Target, a bacterial SnoaL-like domain protein: MNDSDRKQIETLYGRMYKALIEKDSAVLDEVYADNFVLVHMTGLHQSKPVYIRAIMDGTLNYYKAEVQQLDCQVKDSEATFVGRSRVEAAVFGGGRHTWPLQLSFRLRKENGEWKFVHAEASTY

Starting nanobody, numbered sequentially: EVQLVESGGGLVQPGGSLTLSCAASGFTSSSNFMAWYRQAPGKKRELVAYINAAGRTTYMDSVKGRFTISRDNAKNSVYLQMNSLRAEDTAVYYCAKMVAIYVGGDPTGRQYWGQGTLVTVSS

Structure prediction before any mutation:
């Protein structure tokens, strides 16, 4: 298990939330692989361009993320990462709420850089 | 046209129980996310419990062990069994449903809300 890879992925998770909160589309484009898919708690699948557009147009809004628990397993150029955070968000026309949000990720290392390939949202 | 109608709210003493019901109409599928939220006076609306199409449930910490969400897909209904009620549970309770929709060919979500049912916990 490579400690450097685990730290890089944990940093990537933090960068992701900062970009979600700040609506930084350039960083979001960087952290997600081109074929990234997010599975929402409703089962809605959102491709990378649909997901980023939803963030930029205010359909999905993130205000705060406080990390509670992280779990990372790396094998060669692939990894699984589970992030559990208290996330303040307003989504799909709903009100602003704090969610105990679990994101279960698959990652792949592409050209020396880790990228999120798949995420599944649930609560913990 | 989609409608959510809550019922079952009322006045109850601390330690008592209530069952809230939400009847959904205009839906043809049980694959949607359904939830109960609540809003106390002067406070933000907060998630209480949710249930997905597969029956997986999640609860806010303050209600775990006291509240149970369930669904009856044949009746297009969701329920919240509230036991061991406390004064802090006093709120308007809202049924919510999120469905996938397409806007200009893009999949997104739409959240539907009921009008709410008042639960008052007071001695």
């Amino acid at each position: 298990m490579n400690d450097s890879d685990r730290k890089q992925i944990e940093t990537l998770y933090g960068r992701m939330y900062k970009a979600l909160i700040e609506k930084d589309s350039a960083v979001l484009d960087e952290v997600y692989a081109d074929n990234f898919v997010l599975v929402h708690m409703t089962g809605l699948h959102q491709s990378k361009p649909v997901y980023i557009r939803a963030i930029m147009d205010g359909t999905l809004n993130y205000y705060k993320a406080e990390v509670q628990q992280l779990d990372c397993q790396v094998k060669d150029s692939e990894a699984t990462f589970v992030g559990r955070s208290r996330v303040e968000a307003a989504v799909f026309g709903g009100g602003r709420h704090t969610w105990p949000l679990q994101l279960s990720f698959r990652l792949r290392k592409e050209n020396g850089e880790w990228k999120f390939v798949h995420a599944e949202a649930s609560t913990y | 046209e989609v409608q959510l109608v809550e019922s079952g709210g009322g006045l109850v003493q601390p330690g008592g129980s209530l069952t809230l019901s939400c009847a959904a109409s205009g839906f043809t599928s049980s694959s949607n996310f359904m939830a109960w939220y609540r809003q106390a006076p002067g406070k933000k609306r907060e998630l209480v419990a949710y249930i997905n199409a597969a029956g997986r449930t999640t609860y806010m910490d303050s209600v775990k062990g006291r509240f149970t969400i369930s669904r009856d897909n044949a009746k297009n209904s969701v329920y919240l069994q509230m036991n061991s009620l406390r004064a802090e549970d006093t709120a308007v309770y809202y049924c919510a449903k999120m469905v996938a929709i397409y806007v200009g060919g893009d999949p997104t979500g739409r959240q539907y809300w009921g009008q709410g049912t008042l639960v008052t916990v007071s001695s």

All structures and binding effects described here are computed predictions, not measurements.

## Mutant 1: Y50H+M98Y

The starting nanobody is the first template. Its Y50 (CDR2) hydrogen-bonds to target T123, and its M98 (CDR3) rests against target H40, T42 and F92. The pair is predicted to be deleterious. No reliable binding mode emerges; histidine may fall short of T123, or the new tyrosine's hydroxyl may be costly to bury.

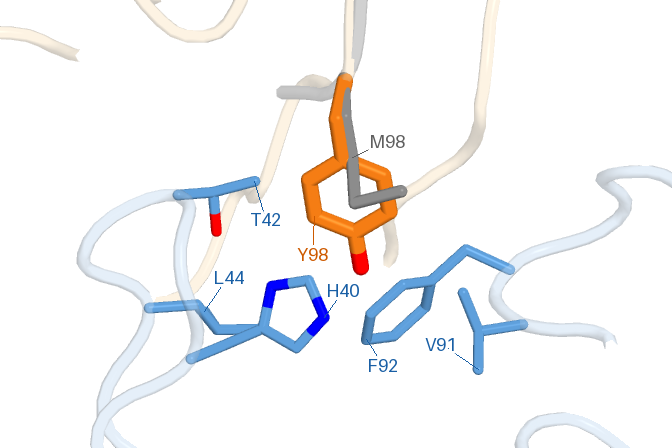
M98Y overlaid on the template's pose, with the old side chain gray, the new one orange, and target residues including H40, T42 and F92 blue. Dashes in these pictures mark polar contacts in a single prediction; some don't hold up in repeat predictions, and the text doesn't count them.

## Mutant 2: F33L+G109Q

Binder F33 (CDR1) lies against target W99, while binder G109 (CDR3) grazes target L44 and F92. The predicted effect is deleterious, and the binder's placement becomes uncertain. Leucine gives up an aromatic face, and glutamine may crowd a loop suited to glycine.

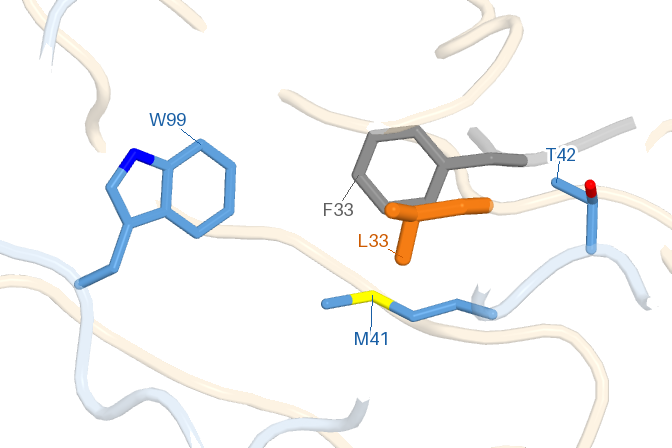
F33L beside target M41, T42 and W99.

## Mutant 3: S31D+T58V+G109R+R110K

Binder T58 (CDR2) hydrogen-bonds to target T123. Binder S31 has no stable partner, and G109 and R110 only brush the target around F92. Together, the substitutions are predicted to be deleterious. The new contacts are unresolved, but losing threonine's hydroxyl or glycine's flexibility could contribute.

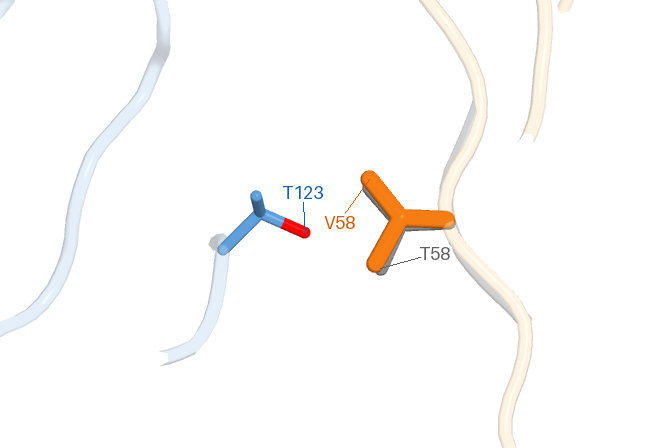
T58V overlaid on the template's pose near target T123.

## Mutant 4: R56T+T58Y

Both binder positions face target T123, R56 touching it lightly and T58 forming a hydrogen bond. This mutant is predicted to be deleterious. Without a dependable model of the complex, contacts cannot explain why.

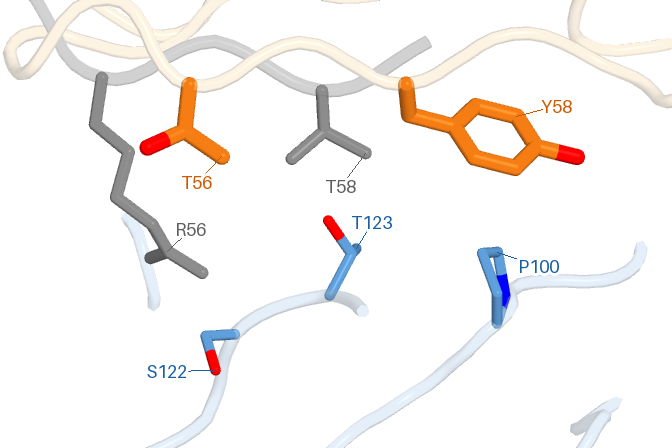
R56T+T58Y with target P100, S122 and T123.

## Mutant 5: F33W+T108S

Binder F33 contacts target W99, and binder T108 skims target L44, T59 and F92. Though conservative, the substitutions are predicted to be deleterious. The binder finds no clear orientation, and the cause remains open.

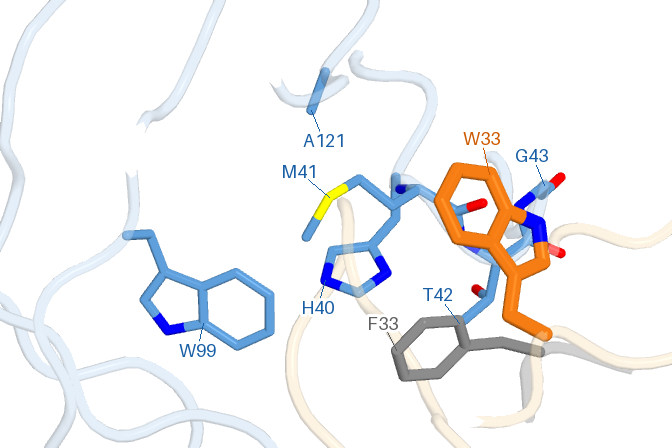
F33W overlaid on the template's pose near target M41, T42 and W99.

## Mutant 6: F33R+Y50G+R56K+R110G

The binder's F33 and Y50 rings meet target W99 and T123, respectively; its R56 and R110 graze target T123 and F92. The set is predicted to be deleterious, with no well-defined complex. Removing two aromatic contacts at once is a plausible cause.

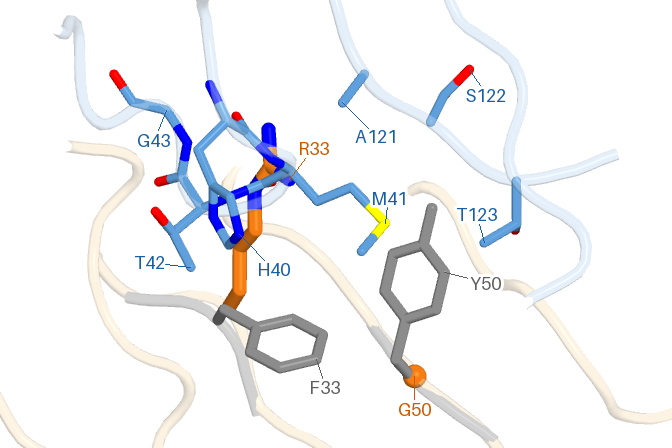
F33R+Y50G overlaid on the template's pose near target M41, T42 and T123.

## Mutant 7: M98F+Q111Y

In CDR3, M98 sits against target H40, T42 and F92, while binder Q111 just reaches target V91 and F92. The pair is predicted to be strongly beneficial, and this mutant becomes the template.

Binder F98 nestles against target T42, L44 and F92. Binder Y111 covers target F92 and G94 and makes a backbone-to-backbone hydrogen bond with F92. The two rings probably bury this largely nonpolar patch better than flexible methionine and polar glutamine do, though neither is tested alone. Elsewhere, binder L47 gains contact with target T123, and binder P107 with target V50. Binder Y37 leaves target H97, and the hydrogen bonds from binder R45 and T58 disappear.

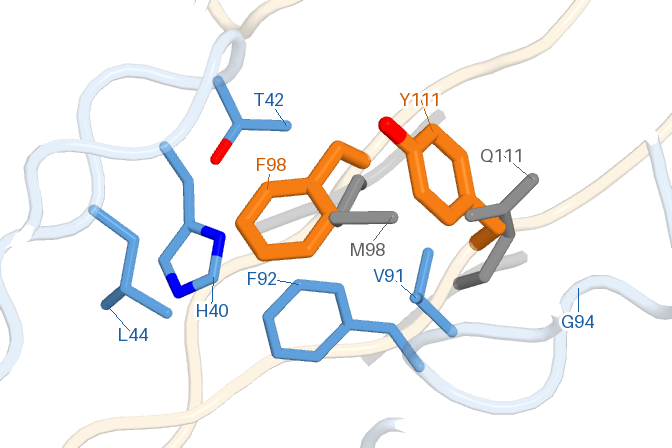
M98F+Q111Y with target T42, L44, F92 and G94.

## Mutant 8: S31N+P107T+T108S

Binder P107 leans on target V50 and hydrogen-bonds through its backbone to target Q46. Binder T108 makes only glancing contacts, and S31 no lasting ones. A strongly deleterious effect is predicted, leaving the binding mode uncertain. Proline's rigid ring may be what holds this stretch of CDR3 in shape.

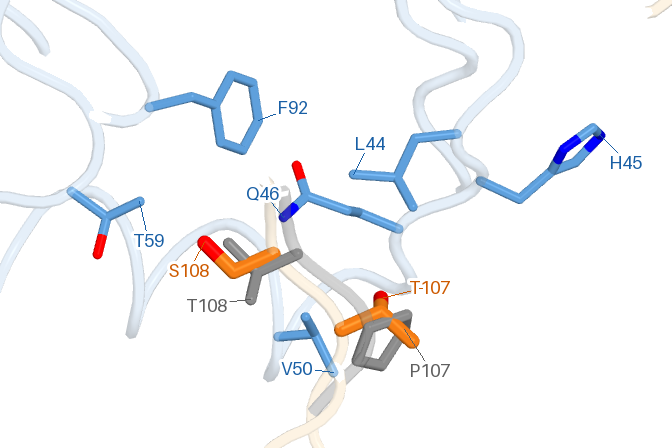
P107T+T108S near target L44, Q46 and V50.

## Mutant 9: G109F+R110G

These CDR3 neighbours both brush target F92, and the glycine also grazes target L44. Replacing them is predicted to be strongly deleterious. No trustworthy contacts can be assigned, but moving the glycine along by one position and adding a bulky ring could distort the loop.

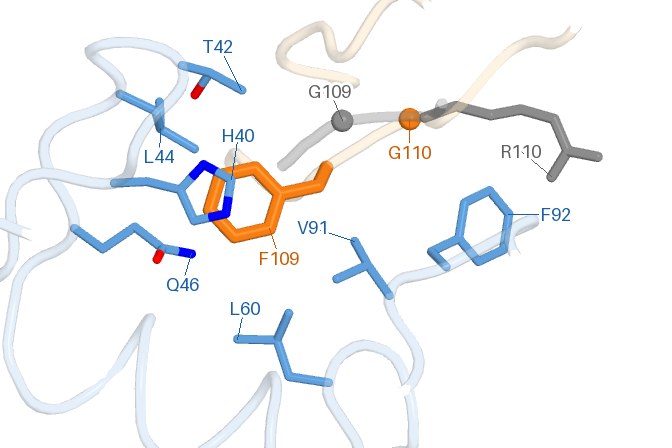
G109F+R110G near target L44, V91 and F92.

## Mutant 10: Y50R+Y59F+F98G+Y111F

Binder Y50 contacts target M41 and T123, binder Y59 skims target T123 and Y124, and binder F98 and Y111 both engage target F92. The combination is predicted to be strongly deleterious, and the binder cannot be placed reliably. A cavity left by F98G is a likely contributor, whereas Y111F keeps both a ring and the backbone groups used for hydrogen bonding.

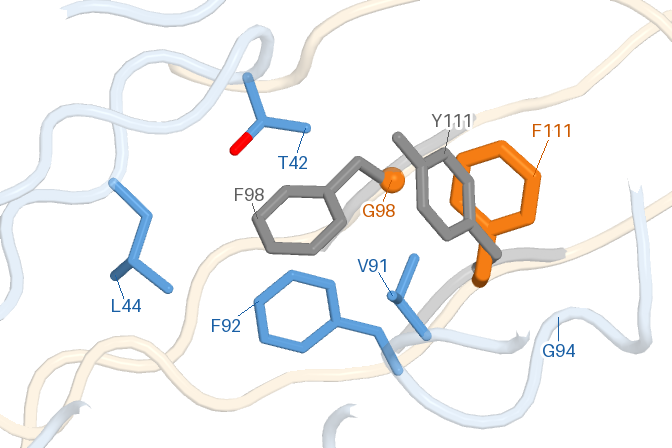
F98G+Y111F overlaid on the template's pose near target T42, L44, F92 and G94.

## Mutant 11: Y50K+D106K

Binder Y50 rests on target M41 and T123; binder D106 touches target V50 and forms a salt bridge with target R53. The two lysines are predicted to be strongly deleterious. Although the complex is unresolved, the charge reversal would be expected to turn attraction to R53 into repulsion.

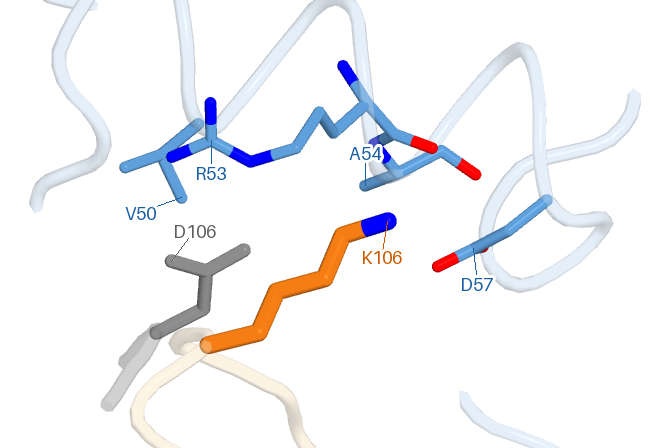
D106K overlaid on the template's pose near target V50 and R53.

## Mutant 12: F98Y+D106I

Binder F98 fits against target T42, L44 and F92, and binder D106 pairs with target R53. The predicted result is strongly deleterious, with no settled binding mode. Isoleucine cannot form the salt bridge, and tyrosine may push a hydroxyl into nonpolar surroundings. As in mutant 1, the tyrosine's own effect is not isolated.

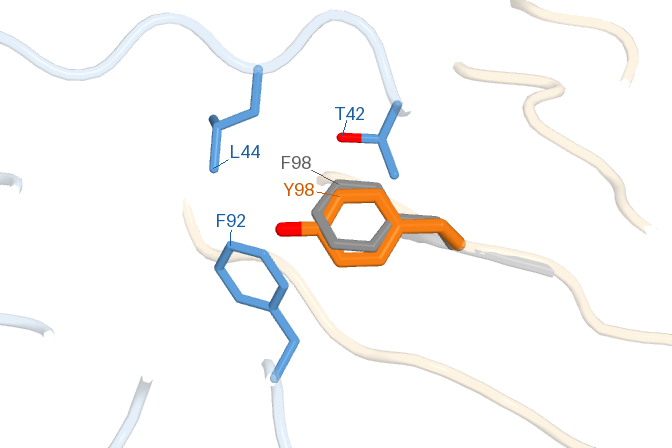
F98Y overlaid on the template's pose near target T42, L44 and F92.

## Mutant 13: F33W+A54G+T58Y+T108S

In this template, binder F33 contacts target M41 and T42, and binder T58 contacts target T123. Binder A54 has no stable partner, and T108 only skims the target. The set is predicted to be beneficial and is carried into the next template.

Binder W33 keeps the packing and adds a hydrogen bond to the target M41 backbone, which phenylalanine's ring cannot donate. Binder Y58 lies against target S122, while binder G54 and S108 add no contacts. Binder K64 approaches the like-charged target R84. The new bond and added ring may outweigh that repulsion. Three of these substitutions also appear in deleterious mutants 4 and 5, so their value seems to depend on the surrounding sequence.

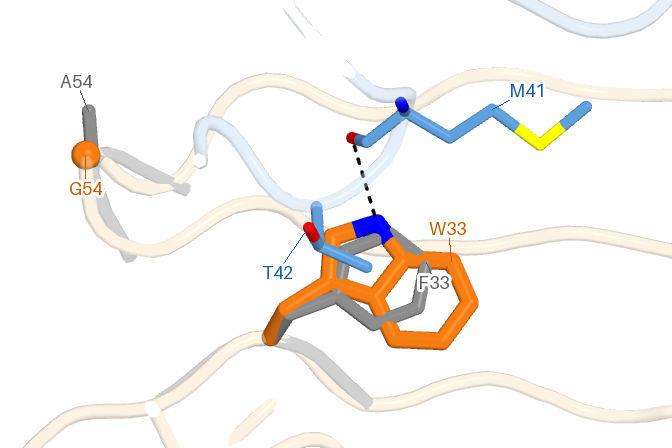
F33W+A54G with target M41 and T42.

## Mutant 14: D106G+S108D+G109Q+Y111M

Binder D106 pairs with target R53, and binder Y111 now spans target T42, V91, F92, G94 and W99. Binder S108 and G109 touch the target only lightly. This CDR3 mutant is predicted to be strongly deleterious. Its placement is uncertain, plausibly because the salt bridge and a broad aromatic contact go together.

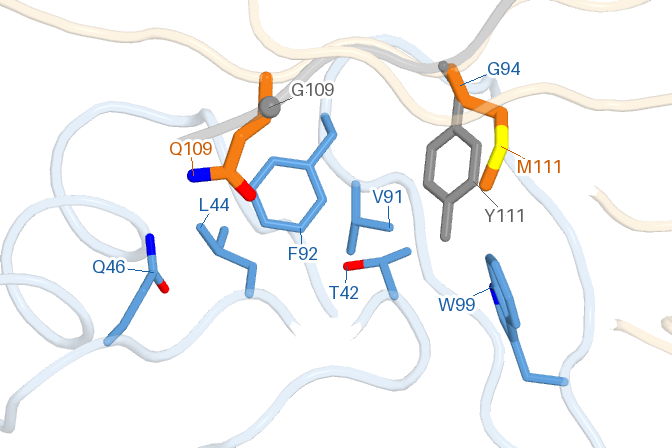
G109Q+Y111M overlaid on the template's pose near target L44, F92, G94 and W99.

## Mutant 15: W33F+A100I+S108T

Binder W33 contacts target M41 and T42 and hydrogen-bonds to the M41 backbone. In this template, binder A100 has no lasting contact and S108 only glancing ones. The substitutions are predicted to be beneficial, and all are kept.

Binder I100 reaches target L44, binder F33 keeps the packing without the hydrogen bond, and binder T108 stays peripheral. The binder also shifts: its L47 meets target H97, its Y50 meets target W99, and its Y58 hydrogen-bonds to target H97. Its Y37, K44 and R45 lose contacts with target W99, E88 and H97, respectively. Isoleucine's larger nonpolar surface is a plausible source of the gain, but the two reversions may contribute too.

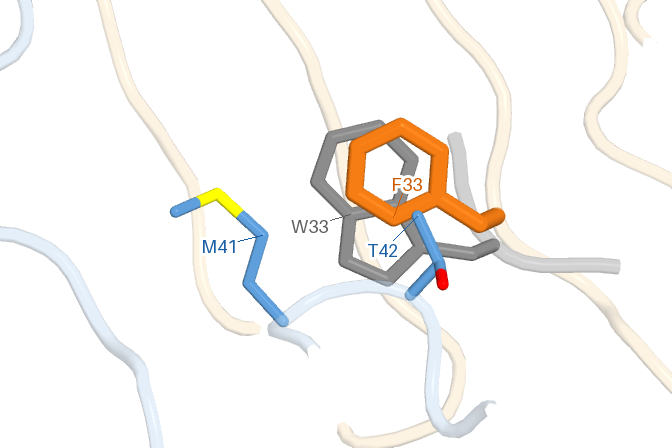
W33F beside target M41 and T42.

## The resulting design

Mutant 15 ranks highest and is predicted to be a large improvement on the start, from which it differs by A54G+T58Y+M98F+A100I+Q111Y. Its interface is modelled with confidence.

Final sequence: EVQLVESGGGLVQPGGSLTLSCAASGFTSSSNFMAWYRQAPGKKRELVAYINAGGRTYYMDSVKGRFTISRDNAKNSVYLQMNSLRAEDTAVYYCAKFVIIYVGGDPTGRYYWGQGTLVTVSS

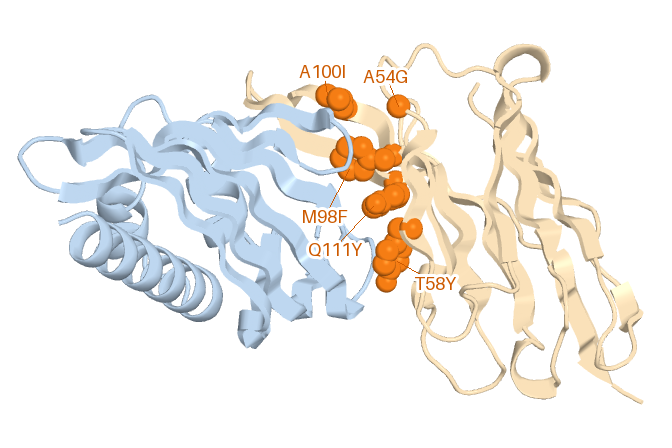
The final complex, with the target pale blue, the binder pale orange, and side chains that differ from the start as orange spheres.

## What the target wants

The predictions favor nonpolar coverage of target T42, L44 and F92, supplied in CDR3 by phenylalanine at 98, isoleucine at 100 and tyrosine at 111. They also favor an acidic residue at binder 106 opposite target R53, followed by proline at 107 against target V50.

Outside CDR3, aromatic side chains carry much of the modelled interface. Phenylalanine or tryptophan at binder 33 covers target M41 and T42, while tyrosines at binder 50 and 58 together span target H97, W99 and T123, supported by framework L47.

The predictions disfavor mutants that remove these rings, lose the charge at binder 106, replace binder P107, or put a large side chain in place of binder G109. Every mutant combines substitutions, so these preferences are inferences that may change with the template.